The target is a helix-turn-helix domain-containing protein from Chitinophagaceae, possibly just one domain of it.

Target sequence: MVAADNIVVDFKEAFYGFMHAAVDDARLGPLHISLYAAILHFYSAQEEQGPLSVFGKHLMQYAKISSNNTYHRVIQELHRYGYIHYLPSYNPVLGSLVYLLKIQHT

Starting minibinder: NNGGGDREEDLEELELLLDALEQAEREIAELEEEARRLFRDGSEAAVRAGRLYLEAAEYRKKAHRRIRRKAREVRRRLRRQ

Predicted starting complex, target first:
Amino acid sequence: MVAADNIVVDFKEAFYGFMHAAVDDARLGPLHISLYAAILHFYSAQEEQGPLSVFGKHLMQYAKISSNNTYHRVIQELHRYGYIHYLPSYNPVLGSLVYLLKIQHT
Amino acid sequence: NNGGGDREEDLEELELLLDALEQAEREIAELEEEARRLFRDGSEAAVRAGRLYLEAAEYRKKAHRRIRRKAREVRRRLRRQ
Repeated sequence: MVAADNIVVDFKEAFYGFMHAAVDDARLGPLHISLYAAILHFYSAQEEQGPLSVFGKHLMQYAKISSNNTYHRVIQELHRYGYIHYLPSYNPVLGSLVYLLKIQHT
Repeated sequence: NNGGGDREEDLEELELLLDALEQAEREIAELEEEARRLFRDGSEAAVRAGRLYLEAAEYRKKAHRRIRRKAREVRRRLRRQ
């Protein structure tokens, strides 16, 4: 069961909310924006309801991030800063799980 | 079309699917345990987080069922020669 008031289900709302918050968040840079956009892309393409299931190599490809170290830093920062909830996975057939979170006022 | 190469591909696919099932079972157990730990904390934030872990576990159970069905299909093909 998912807590509906904490998870975004409207991708337009997610995009505008993220961009609005990112303008004022000095911790975010271009790579965070490109990675968030890649996550939205795969969310829109996923037919199954639920969290995004995605492999890191595919996110890196779409976000134009070539370094694994950079990718892991950026996705962990998105998680730590409250933009996503990231559940990494080593499953050879299934990807990691990503939830888009509603962005809180500060 | 069934040839010697097709059988080897099916055996490799079956091994991959079985590995994925085993890993998914471990992941489901870990997600549910994390949810239980968060529910024992009982704060509003912990309960909200625990629900995310349960939802993720349910998603993984659905995927596990899909993979298991595929593995049975592959196993059936292998039995037909």

Every structure here is a computed model, and every verdict on binding is a prediction drawn from the modeled interface, not a measurement.

## Glu27 to Gln

Glu27, on the binder's first helix, hydrogen-bonds to Ser89 in a target loop. Changing it to Gln is predicted to be deleterious, so the starting sequence remains the working design. The mutant has no reliable bound model to inspect. Gln is nearly the same size but uncharged, so the serine hydroxyl may prefer a carboxylate, the stronger hydrogen-bond acceptor.

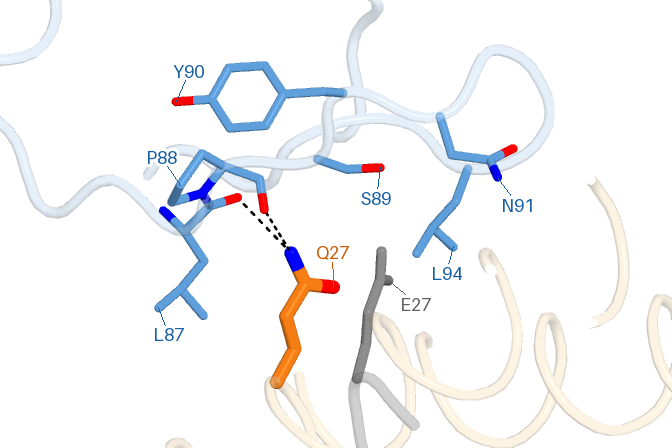
Glu27 to Gln near target Ser89 and Asn91, with the old side chain in gray, the new one in orange and target residues in blue. Throughout, dashed lines are the polar contacts of just the one model drawn; the discussion ignores those that don't recur across predictions.

## Ala20 to Trp, Ala63 to Phe

Binder Ala20 rests against target Pro92 and Val93 and makes a backbone hydrogen bond to Asn91. Ala63, on the second helix, touches target Leu94. Replacing them with Trp and Phe, respectively, is predicted to be strongly deleterious, and the pair is dropped. The complex can no longer be modeled with confidence. Large rings may crowd this loop, though either substitution could be responsible.

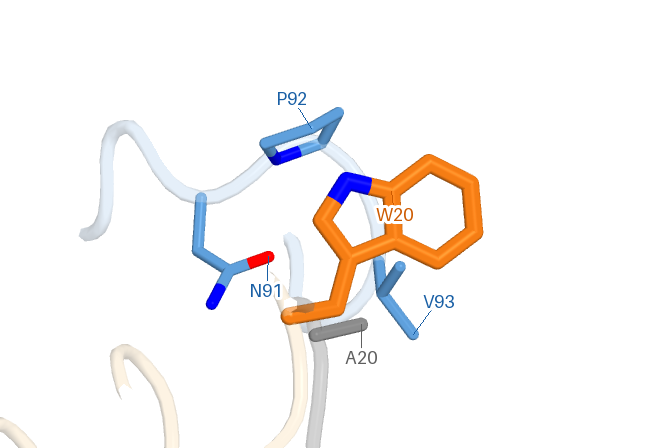
Ala20 to Trp beside target Asn91, Pro92 and Val93.

## Arg60 to Leu

Arg60, on the second helix, lies against target Leu94 and Leu97 and hydrogen-bonds to Ser89 and the backbone of Gly95. The Leu substitution is predicted to be deleterious and is not kept. Its placement on the target is uncertain, but chemistry suggests a reason: Leu offers a greasy surface without arginine's reach or hydrogen-bond donors.

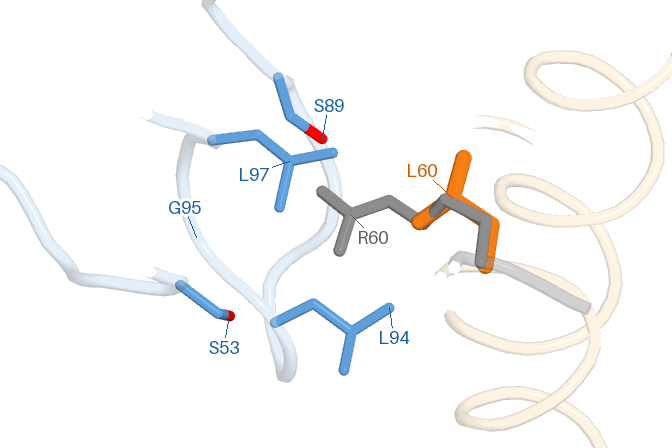
Arg60 to Leu among target Ser89, Leu94, Gly95 and Leu97.

## Leu52 to Ile, Tyr59 to Gln

This mutant changes Leu52 to Ile and Tyr59 to Gln, both on the second helix. Leu52 nestles against target Ile7, His85 and Tyr99, with a backbone hydrogen bond to the last, while Tyr59 covers target Glu48, Gly50 and Pro51. Together they are predicted to be deleterious, and the working design stands. No trustworthy bound model emerges. Losing a flat ring against Gly50 and Pro51 could be costly, but this mutant cannot separate the two effects.

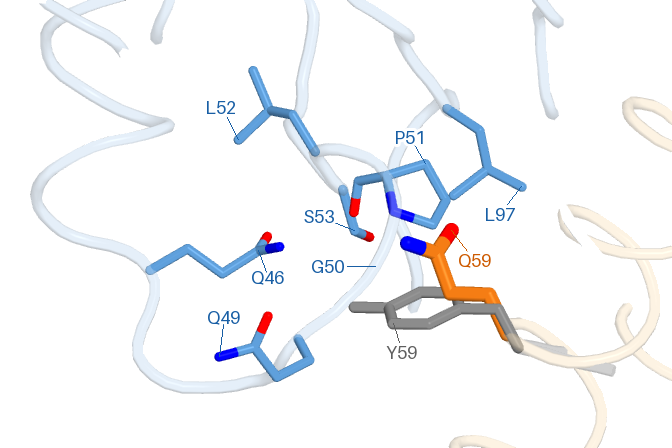
Tyr59 to Gln near target Gly50, Pro51 and Leu97, with the mutant laid onto the earlier design's pose.

## Ile67 to Leu

Ile67, farther along the second helix, meets target Val93 and Leu94. A switch to Leu is predicted to be beneficial, and this mutant becomes the working design. Leu touches the same residues, so the contacts alone don't explain the gain. Its different branching may fit this hydrophobic patch better, and Leu generally favors a helix more than Ile does.

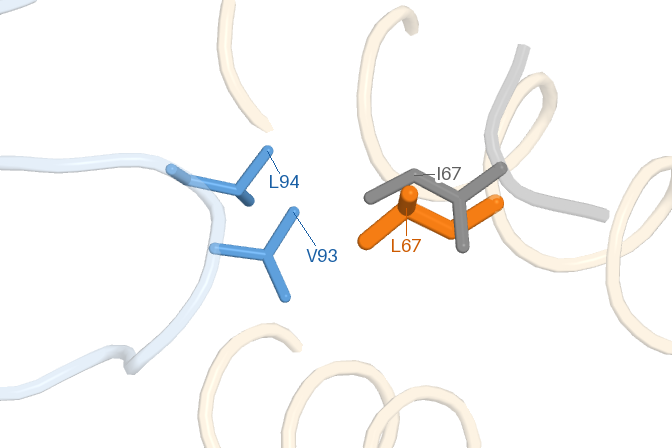
Ile67 to Leu against target Val93 and Leu94.

## Ala24 to Ser

Ala24, on the first helix, only grazes target Asn91 and Leu94. Ser here is predicted to be neutral and is not adopted. It makes the same faint contact, and its hydroxyl apparently finds no useful partner.

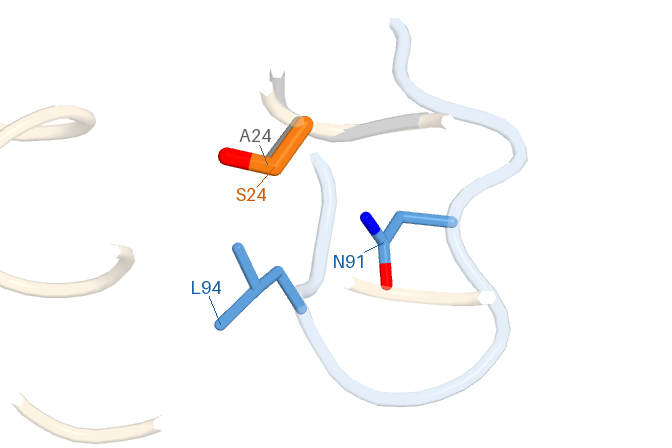
Ala24 to Ser near target Asn91 and Leu94.

## Gln23 to Asp, Ala63 to Met

Binder Gln23, which leans on target Asn91, becomes Asp, while Ala63, which touches target Leu94, becomes Met. The combination is predicted to be neutral, leaving the working design unchanged.

Asp23 adds a hydrogen bond to Asn91 and binder Ala24 settles against Leu94, but Met63 only brushes that leucine. Binder Leu16 also loses target Pro92 and Val93, and Ala20 loses its backbone bond to Asn91. The gains and losses plausibly cancel.

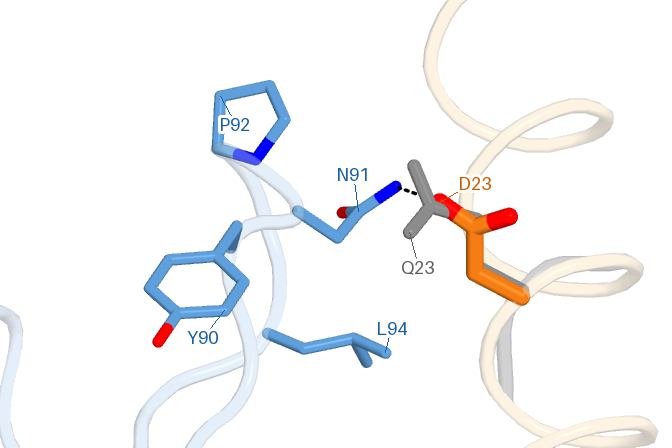
Gln23 to Asp near target Tyr90, Asn91 and Pro92.

## Glu27 to Gln, with Leu67 in place

Binder Glu27 still hydrogen-bonds to target Ser89 in the working design. In this background, Gln is predicted to be strongly deleterious, and Glu stays. Once again the bound arrangement is uncertain. Seeing a loss in both backgrounds strengthens the inference that the charge matters.

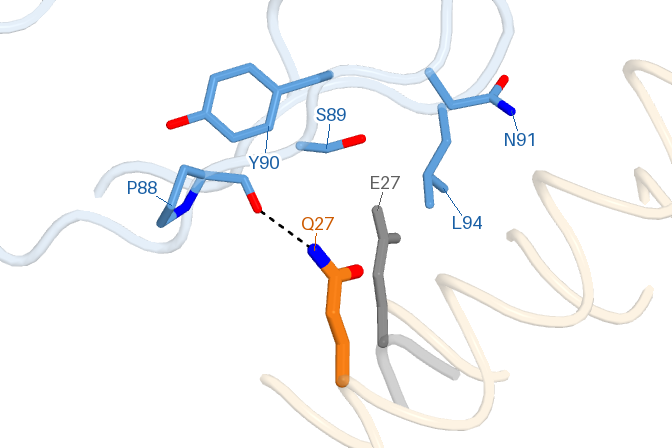
Glu27 to Gln near target Pro88, Ser89 and Tyr90.

## Leu16 to Arg

Leu16, on the first helix, sits against target Pro92 and Val93. Putting Arg there is predicted to be deleterious, so Leu is retained. Arg barely reaches Val93, and a charged group is probably a poor match for this nonpolar spot.

Other contacts shift too. Binder Ala20 loses target Pro92, and Tyr59 loses its packing on Glu48 and Leu97. Binder Arg51 and Leu52 pick up target Val2 and Ala3, respectively, evidently without making up the difference.

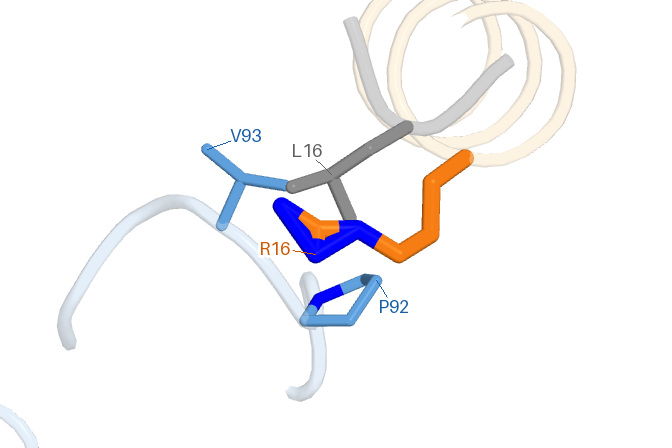
Leu16 to Arg beside target Pro92 and Val93.

## Leu52 to Tyr

Binder Leu52 occupies the patch formed by target Ile7, His85 and Tyr99. The Tyr mutant is predicted to be deleterious and is set aside. Its ring keeps His85 and Tyr99 and reaches Leu101, but gives up Ile7, while neighboring binder Tyr53 loses His85. The ring seems too bulky to sit where Leu does.

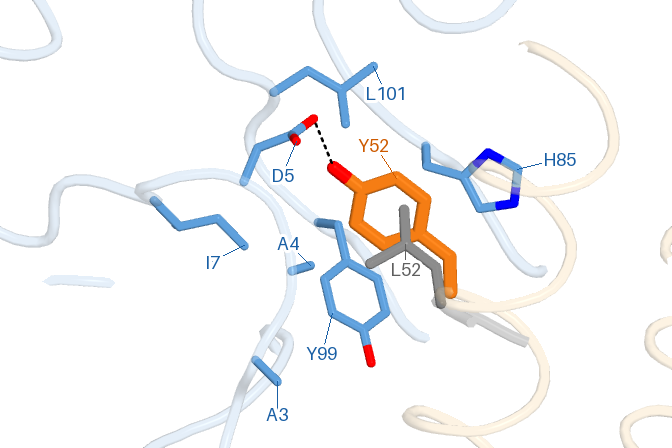
Leu52 to Tyr among target Ile7, His85, Tyr99 and Leu101.

## Arg66 to Lys

In the working design, Arg66 on the second helix makes only glancing contact with target Glu48. Exchanging it for Lys is predicted to be neutral, and Arg remains. Lys forms a salt bridge with Glu48 without a clear gain, suggesting that either positive side chain can serve.

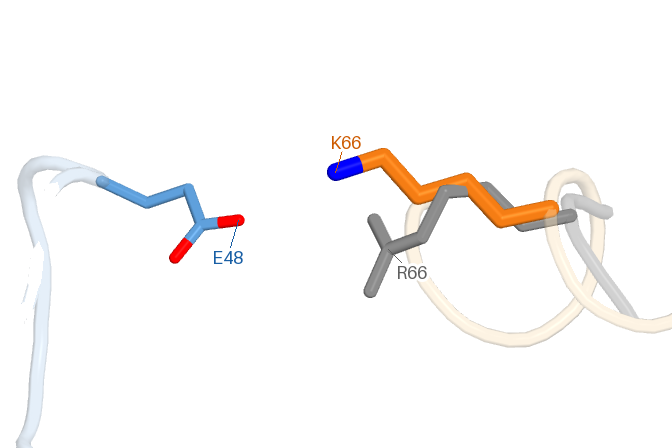
Arg66 to Lys opposite target Glu48.

## Arg51 to Met

Arg51, on the second helix, has no consistent contact with the target at this stage. Met is predicted to be neutral and is not carried forward. It finds no lasting partner either, which likely explains why removing the charge matters so little.

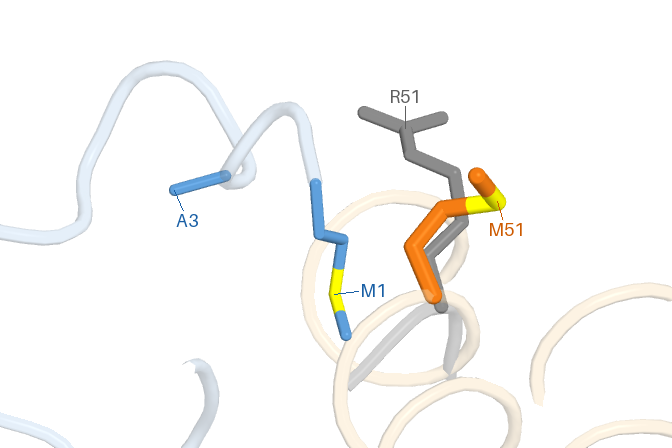
Arg51 to Met near target Met1 and Ala3.

## Leu52 to Ile

Binder Leu52, still against target Ile7, His85 and Tyr99, now changes to Ile on its own. This substitution is predicted to be strongly beneficial and enters the working design.

Ile keeps the same partners, and binder Ala56, a helical turn away, now packs against Tyr99. Branching closer to the backbone may let the helix seat more snugly on the target's strands. The result also points to Gln59 as the likely problem in the earlier double mutant, although that one lacked Leu67.

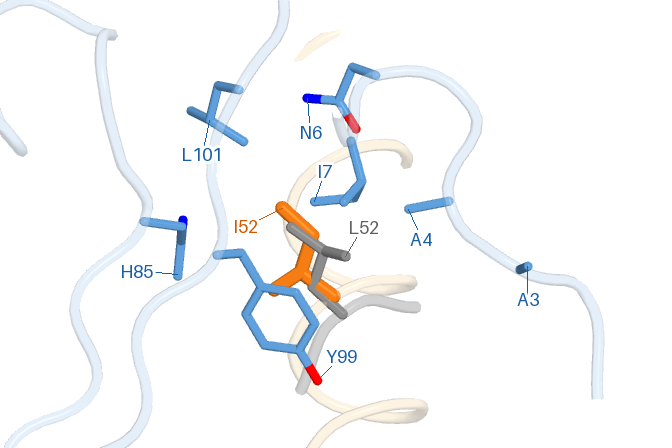
Leu52 to Ile among target Ile7, His85 and Tyr99.

## Ala49 to Lys

Ala49, on the second helix, makes no regular contact with the target. Lengthening it to Lys is predicted to be neutral, so Ala stays. Lys does reach target His85, but a flexible side chain at the edge of an interface may add little by touching it.

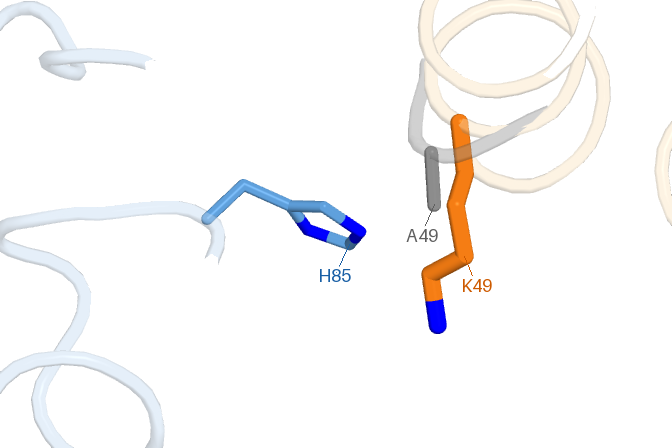
Ala49 to Lys beside target His85.

## Leu31 to Trp, Tyr59 to Phe

Leu31, on the first helix, touches Leu87 in a target strand. Binder Tyr59 hydrogen-bonds to target Glu48 and lies over Gly50, Pro51 and Leu97. Changing them to Trp and Phe, respectively, is predicted to be strongly beneficial, and both join the working design.

Trp31 spans target Leu87 and Leu97. Phe59 cannot make the hydrogen bond but packs against Glu48 and the ring's other partners. Binder Glu55 gains a hydrogen bond to the backbone of target Ala4, and Ala56 reaches Leu87, while Arg60 loses its bond to Ser89. Broader hydrophobic coverage may explain the gain, but this mutant alone cannot assign credit.

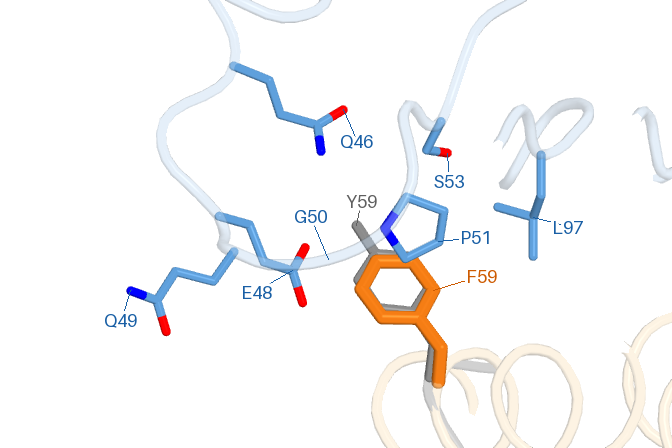
Tyr59 to Phe among target Glu48, Gly50, Pro51 and Leu97.

## Arg66 to Leu

Binder Arg66 now forms a salt bridge with target Glu48. Leu in its place is predicted to be strongly deleterious and is discarded. Leu makes no sustained target contact, and farther away, binder Arg48 loses its salt bridge with target Asp5 and Arg51 loses target Ala4. Since Lys was tolerated earlier, a long, positively charged side chain appears to be what counts.

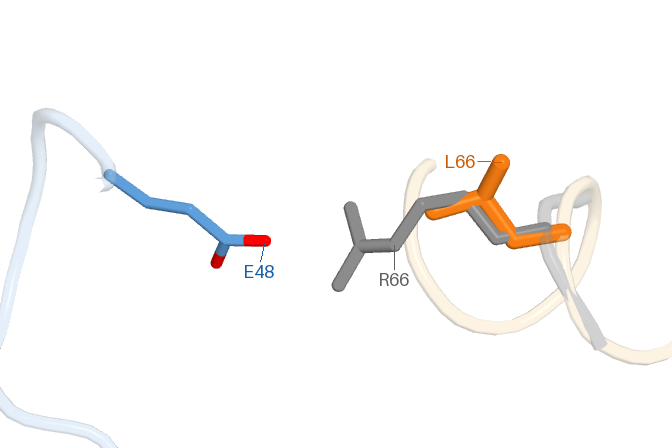
Arg66 to Leu opposite target Glu48.

## Phe59 to Tyr

Binder Phe59 lies across target Glu48, Gly50, Pro51 and Leu97. Restoring Tyr is predicted to be neutral, and the working design keeps Phe. Tyr regains the hydrogen bond to Glu48 but no longer packs on Gly50. The ring thus seems to matter more than the hydroxyl, and Trp31 probably supplied most of the pair's benefit.

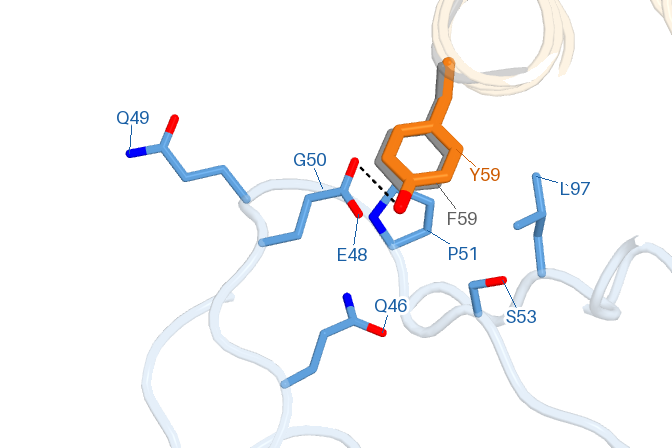
Phe59 to Tyr among target Glu48, Gly50, Pro51 and Leu97.

## What the target wants

The best design carries Leu31 to Trp, Leu52 to Ile, Tyr59 to Phe and Ile67 to Leu. Its interface is modeled with confidence, and it is predicted to bind far better than the starting design.

Final sequence: NNGGGDREEDLEELELLLDALEQAEREIAEWEEEARRLFRDGSEAAVRAGRIYLEAAEFRKKAHRRLRRKAREVRRRLRRQ

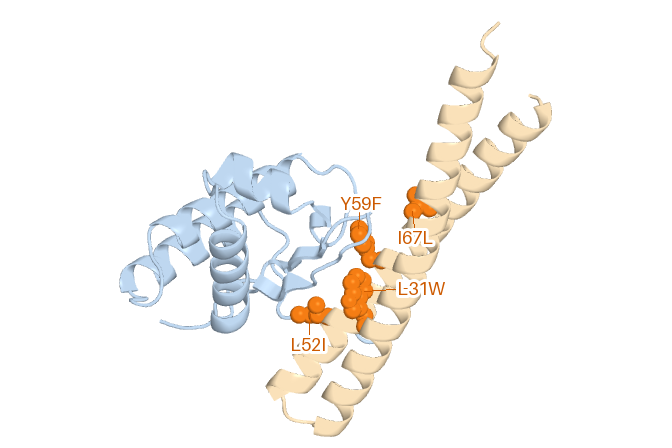
The final complex, with the target in pale blue, the binder in pale orange and side chains that differ from the start as orange spheres.

The predictions favor well-fitted hydrophobic side chains over the target's strands: Ile at binder position 52 against Ile7, His85 and Tyr99, and Trp at 31 across Leu87 and Leu97. Binder Tyr53 and Ala56 complete this patch. Position 59 suits a ring, either Phe or Tyr, over target Pro51. Along the target's Pro92 to Leu94 loop, the models favor Leu at binder positions 16 and 67, with alanines at 20 and 63.

The favored polar residues are Glu27 facing target Ser89, Arg60 reaching the backbone of target Gly95, and Arg or Lys at 66 opposite target Glu48. Binder positions 24, 49 and 51 tolerate the substitutions tried.

The predictions argue against removing the charge at 27, 60 or 66, placing Arg at 16 or Tyr at 52, adding large rings at 20 and 63 together, and probably Gln at 59. An extra contact alone is not enough: the predicted gains here come with better-suited hydrophobic shapes at positions already touching the target.